Side-chain edits in a nanobody against head decoration protein

A single aspartate stands out on this patch of head decoration protein, the only acidic residue in a largely nonpolar site of strands and loops. The binder is a 125-residue nanobody with three binding loops, CDR1, CDR2 and CDR3. All structures and binding effects here are computed rather than measured, so they may be mistaken.

Target sequence: MLNNTGIKKETYGSGKQILFAVEHQVSMGIVVDQSVGVTEETKKIAKAGTPLTGNIDARGTAFTAATTSTDSNAVGILLHDVDVTVDDNNGAILLFGFVNTNMIDDTTKAKITADVKKALPMITFAAC

Starting nanobody: EVQLVESGGRLVRTGGSLRLSCAASGYTFSNYITGWFRQAPGKEREVVAAILSGMDMGWYADSVKGRFTISRDNAKNTVYLQMNSLKPEDTAVYYCARKSLTGGMGLLSGDFDYWGQGTQVTVSS

Folding the sequences together gives this model.
């Protein structure tokens, strides 16, 4: 799906909700790098819950997957699935909020390591 | 360069309330975190609350949740810490500090680049 850079909508859709306190969040629009995507049949999908790194002051430069080891460079969590089959695409990064890890697929959840959580003190992770 | 000046620390009784102010001046980053830290005698400096630039919601350490509120006044470039239901264990020198987001989202004292001089809060029994 190609990104329409001339029109921007603030959509925090309810399709796959990974937050358990939706009203208490801070998120920002970003570009998600195609490399964040994982293959799902004929599509490449960046999965909600993926720790991301990038420059919050230059969100038009695509965000990539964060390192998940010691001194993780994570700056936030991908809020929704993003189709990057064709190219980089628009998404949303969570900077503050309350994430239900039971709403994140197991492969992506494994990326939310202790080091990632240490890098993101303003995000609460809970299995609820 | 950012300069930070705390004010409002004083002696208060247990159960009392107090508001600290952190006035900022100088150039600042577009996106940043302002944090309130405290250091009690013989203890290490610890973060108690933090707020992202432009946002109304703050993060709080467990020890102060429900009692402290961080807020900001953009017109005055000032961040506040409202402290309610004060306890003797809240006695400390309180510091405000600021960091840019390009260094990440960490809230340890070593993650912050700019510091105020501190203001003393003393909570009597």
């Amino acid at each position: 799906m190609l990104n329409n850079t001339g029109i921007k909508k603030e959509t925090y859709g309810s399709g796959k909700q990974i937050l358990f306190a939706v009203e208490h969040q801070v998120s920002m629009g970003i570009v998600v790098d195609q490399s964040v995507g994982v293959t799902e049949e004929t599509k490449k999908i960046a999965k909600a819950g993926t720790p991301l790194t990038g420059n919050i002051d230059a969100r038009g430069t695509a965000f990539t997957a964060a390192t998940t080891s010691t001194d993780s460079n994570a700056v936030g969590i991908l809020l929704h699935d993003v189709d990057v089959t064709v190219d980089d695409n628009n998404g949303a990064i969570l900077l503050f909020g309350f994430v239900n890890t039971n709403m994140i697929d197991d492969t992506t959840k494994a990326k939310i390591t202790a080091d990632v959580k240490k890098a993101l003190p303003m995000i609460t992770f809970a299995a609820c | 360069e950012v300069q930070l000046v705390e004010s409002g620390g004083r002696l208060v009784r247990t159960g009392g309330s107090l508001r600290l102010s952190c006035a900022a001046s100088g150039y600042t980053f577009s996106n940043y975190i302002t944090g309130w830290f405290r250091q009690a005698p013989g203890k290490e400096r610890e973060v108690v609350a933090a707020i992202l630039s432009g946002m109304d919601m703050g993060w709080y350490a467990d020890s102060v949740k429900g009692r402290f509120t961080i807020s900001r006044d953009n017109a005055k470039n000032t961040v506040y810490l409202q402290m309610n239901s004060l306890k003797p264990e809240d006695t400390a020198v309180y510091y405000c500090a600021r960091k840019s987001l390009t260094g990440g989202m960490g809230l340890l004292s070593g993650d912050f680049d700019y510091w105020g001089q501190g203001t003393q809060v003393t909570v009597s029994s």

Numbering runs sequentially along each chain, with no antibody scheme. Every edit is to the binder, and each candidate is built from and compared with the reference, the best design so far.

Would dropping M55→G from the panel mean missing a better binder?

Result: No, predicted binding declines sharply. In the reference, M55 of CDR2 rests against V26 on a target strand. Glycine has no side chain to offer, and the candidate finds no reliable pose, which suggests that the starting design depends on this nonpolar contact.

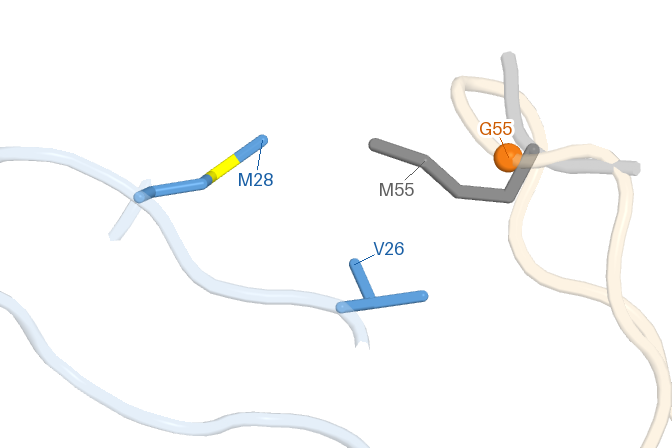
M55→G, overlaid on the reference pose near target V26 and M28, with the old side chain gray, the new residue orange and target residues blue. Dashes in these pictures mark polar contacts in a single prediction; the discussion ignores those that don't recur across predictions.

Does M105→I reduce the binder's affinity for the target?

Result: Yes, modelled affinity decreases greatly. M105 of CDR3 lies against target V75 and L120, and with isoleucine the binder cannot be placed with confidence. Both side chains are hydrophobic, so the difference may lie in methionine's longer, unbranched shape.

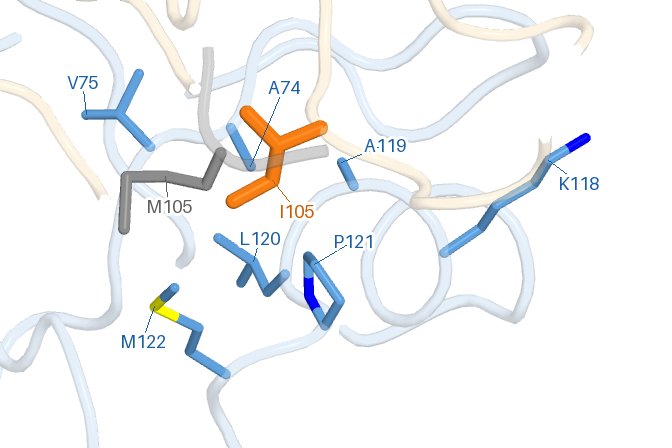
M105→I beside target V75, L120, P121 and M122.

What happens to binding in the M55→G + M57→P candidate?

Result: It is predicted to go far down. These CDR2 methionines cover target V26 (from position 55) and H24 and F96 (from position 57). Without them, no dependable pose emerges. Proline could also constrain the loop, but M55→G already fares badly alone, so its share is unknown.

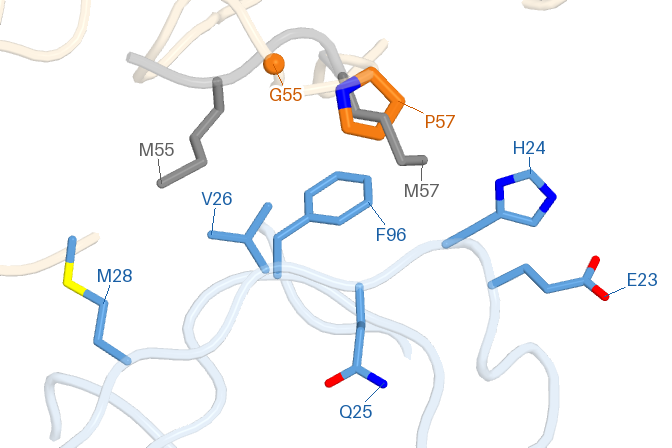
M55→G + M57→P, overlaid on the reference pose near target H24, V26 and F96.

Does F29→R make the binder stick better to the target?

Result: Yes, it greatly improves predicted binding. F29 of CDR1 has no consistent contact with the target, whereas arginine forms a salt bridge with the site's aspartate, D57. Pairing a long, positive side chain with that loop's negative charge plausibly explains the gain. The reference now carries R29.

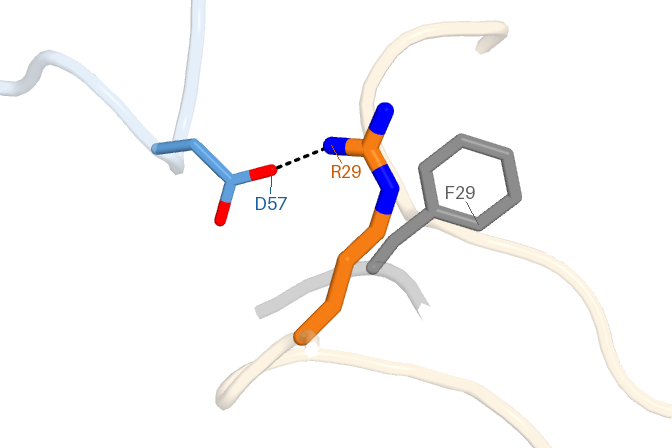
F29→R beside target D57.

Does the L101→F candidate lose or gain affinity relative to the reference?

Result: It loses much of its predicted affinity. L101 of CDR3 sits against target I56. Phenylalanine keeps that contact and also reaches target L95, but binder N31 loses its hydrogen bond to target D57. The larger ring may shift the neighbouring polar contact out of alignment.

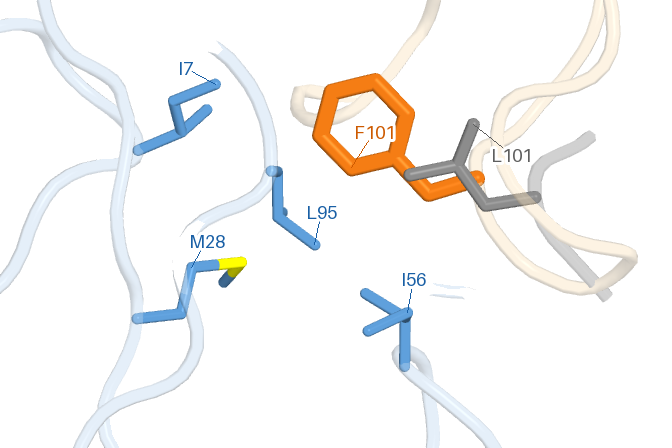
L101→F near target M28, I56 and L95.

If we make G58→T + M105→F, do we lose affinity?

Result: Yes, computed affinity falls steeply. In the reference, G58 of CDR2 only grazes target F96, while binder M105 meets target V75 and L120. The candidate has no trustworthy pose. Either bulkier residue could crowd the interface, and their effects cannot be separated.

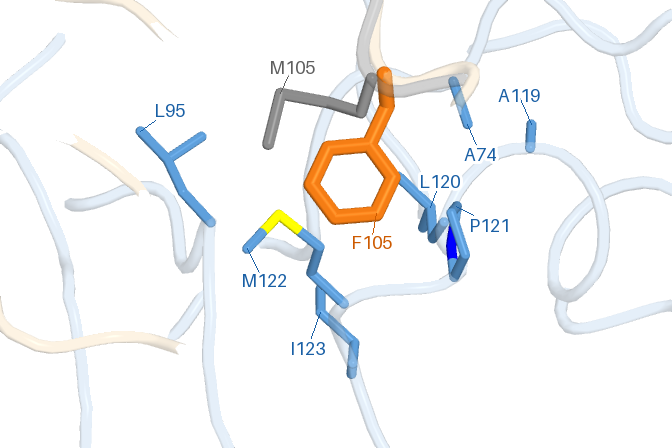
M105→F, overlaid on the reference pose near target L95, L120 and M122.

If W59→L is left off the panel, is a better binder lost?

Result: No, it is expected to bind far worse. W59 of CDR2 lies on target M122 and hydrogen-bonds to the backbone of target P121. Leucine keeps the M122 contact but has no ring NH to donate. Binder M55 and M57 gain contacts with target M122 and F98, respectively, which apparently cannot replace the ring and its bond.

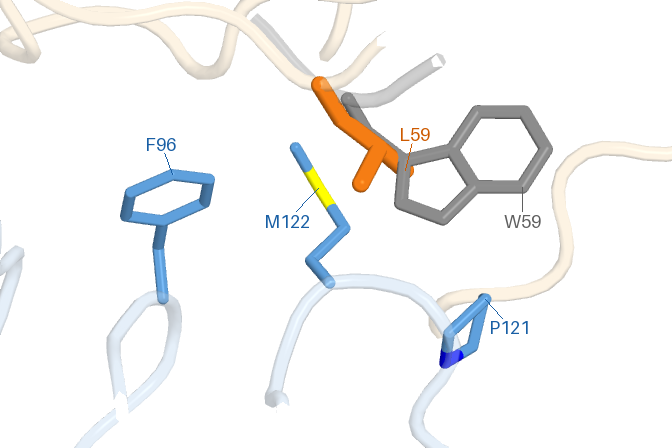
W59→L beside target F96, P121 and M122.

Does G54→I + M57→S reduce affinity for the target?

Result: No, predicted affinity increases. G54 of CDR2 makes no lasting contact, but isoleucine settles against target V26 and M28. Serine at binder position 57 gives up target H24 and F96 and merely brushes target L2. The new hydrophobic contacts may outweigh that loss, though neither edit is tested alone. Both join R29 in the reference.

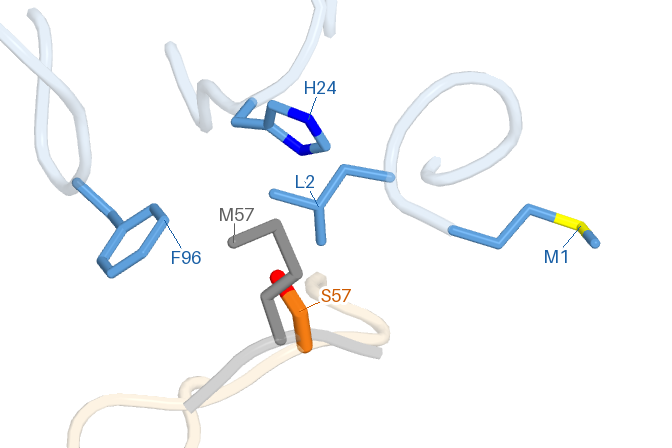
M57→S near target L2, H24 and F96.

What happens to binding with I54→N?

Result: It is expected to drop a long way. Asparagine is close to isoleucine in size, yet it only skims target V26 and M28. A polar amide probably suits these two greasy side chains poorly, which supports a hydrophobic role for binder position 54.

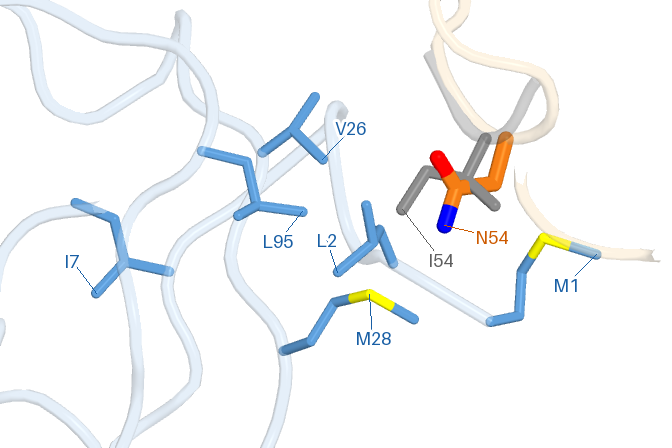
I54→N beside target V26 and M28.

Does W59→L + L107→V help the binder hold the target?

Result: No, it makes modelled binding much worse. In the reference, binder W59 bonds to the backbone of target P121, and L107 of CDR3 leans on the same proline. With both shortened, no convincing pose is found. W59→L is already costly alone, so the effect of valine remains open.

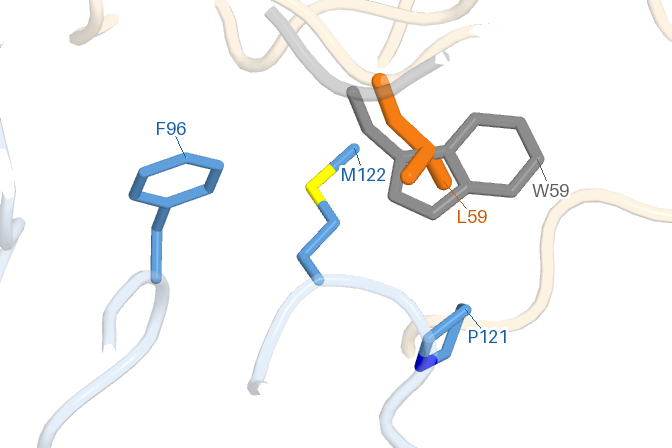
W59→L near target F96, P121 and M122.

Relative to the reference, does N31→V + M105→L lose or gain affinity?

Result: It loses heavily in predicted affinity. N31 of CDR1 touches target I56 and hydrogen-bonds to D57, while valine, which has no polar side-chain group, meets target M28 instead. Leucine at binder position 105 keeps target V75 and L120 and adds L95, and binder I33 gains target M122. The missing hydrogen bond is a plausible cause, but either edit could be responsible.

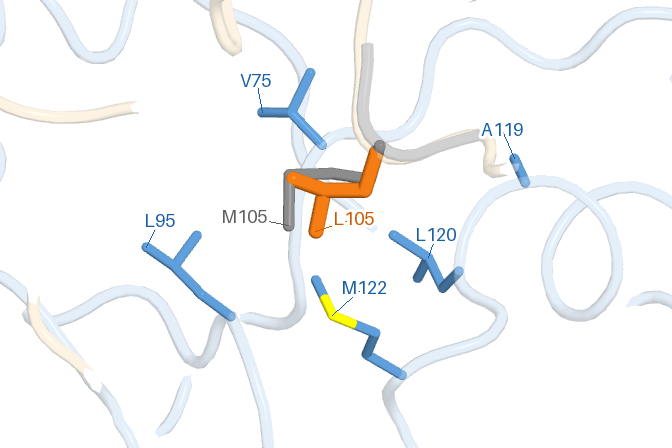
M105→L among target V75, L95 and L120.

If we make N31→R, do we lose affinity?

Result: Yes, expected affinity falls a great deal. Arginine trades asparagine's hydrogen bond with target D57 for a salt bridge, and its contact with target I56 for M28. It also comes close to the positive charge of target R59. Binder L52 loses target V26, although binder M105 and L107 gain target L95 and M122, respectively. Repulsion and shifted packing may outweigh the bridge.

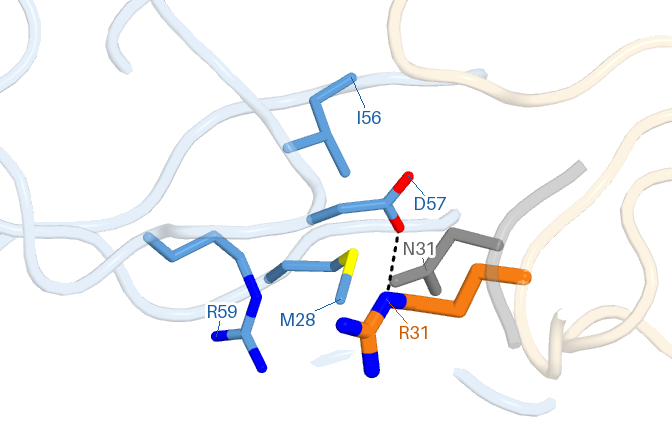
N31→R near target M28, I56, D57 and R59.

Would setting M55→I aside mean overlooking a better binder?

Result: No, computed binding declines severely. In this reference, binder M55 spans target V26, F96 and M122, and isoleucine retains only V26. Elsewhere, binder N31 loses target I56, M105 exchanges target L120 for L95, and T102 gains a hydrogen bond to target D57. Branching near the backbone may nudge the binder into a poorer fit.

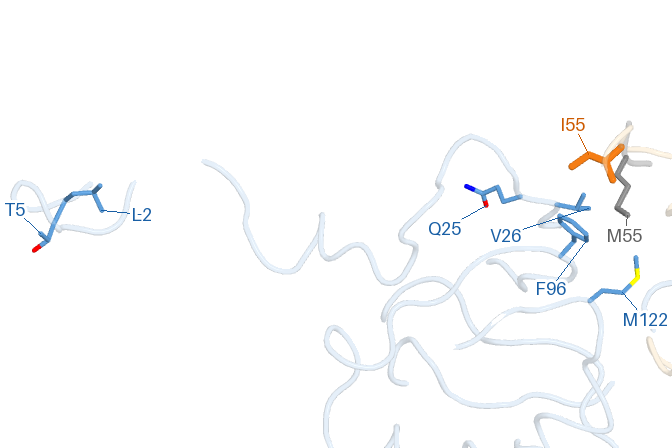
M55→I beside target V26, F96 and M122.

Does G58→L + M105→F lower the binder's affinity?

Result: Yes, predicted affinity decreases sharply. Binder G58 lightly touches target F96 and binder M105 fits against target V75 and L120, but the candidate's placement is too uncertain to show what replaces them. Crowding is again possible, although phenylalanine is never tested apart from an edit at position 58.

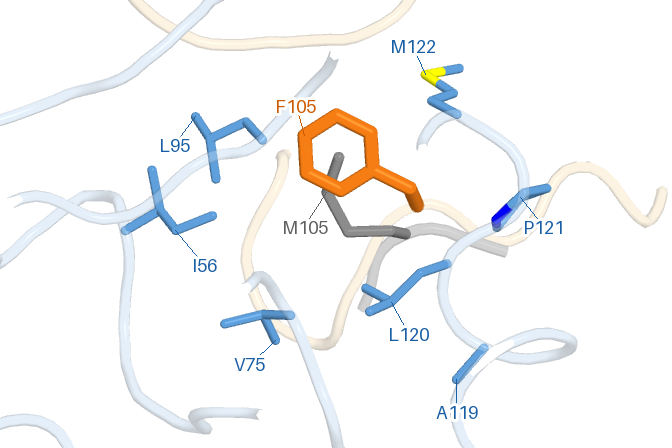
M105→F among target V75, L95, L120 and M122.

What happens to binding when M55→G is made in the current reference?

Result: It is predicted to go up. Glycine gives up target F96 and M122 and only grazes V26, but binder S57 now meets target F96, and binder I33 and L107 reach target M122. The same edit fares very badly in the starting design, which lacks R29, I54 and S57. Perhaps, with I54 covering target V26, removing the methionine lets neighbouring residues settle closer. The edit is carried forward.

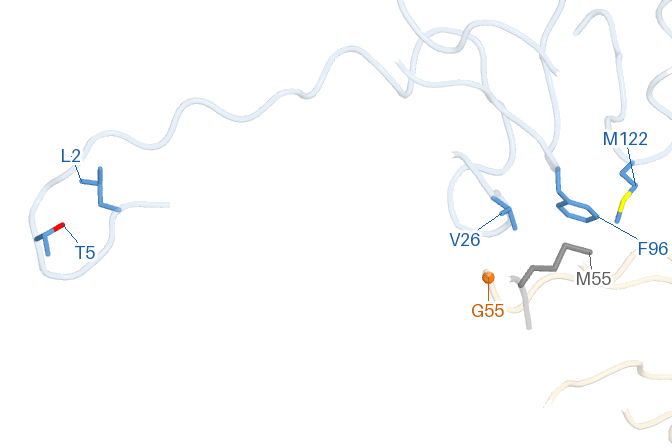
M55→G near target V26, F96 and M122.

The best design overall is F29→R + G54→I + M55→G + M57→S, which is predicted to bind far better than the start.

Final sequence: EVQLVESGGRLVRTGGSLRLSCAASGYTRSNYITGWFRQAPGKEREVVAAILSIGDSGWYADSVKGRFTISRDNAKNTVYLQMNSLKPEDTAVYYCARKSLTGGMGLLSGDFDYWGQGTQVTVSS

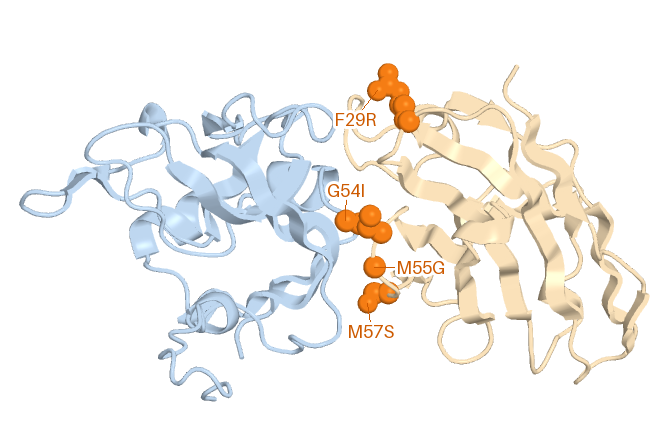
The whole final complex, with the target pale blue, the binder pale orange and the side chains that differ from the start as orange spheres.

The predictions favor a binder that covers this target's nonpolar patch and adds a few well-placed polar contacts. Target D57 is best served by arginine at binder position 29 and hydrogen-bonding asparagine at 31, with leucine at 101 against target I56. Target V26 and M28 favor a hydrophobic side chain at binder position 54, supported by binder L52. Target P121 and M122 favor tryptophan at binder position 59, accompanied by leucine at 107, while slender methionine at 105 suits target V75 and L120.

The predictions disfavor a polar amide at binder position 54, arginine at 31, leucine at 59, an aromatic ring at 101, and isoleucine at 55 or 105. Larger residues at 58 are suspect, though tested only in pairs. Glycine at 55 is favored in the design carrying R29, I54 and S57 and disfavored in the start, so that position has to be judged together with its neighbours.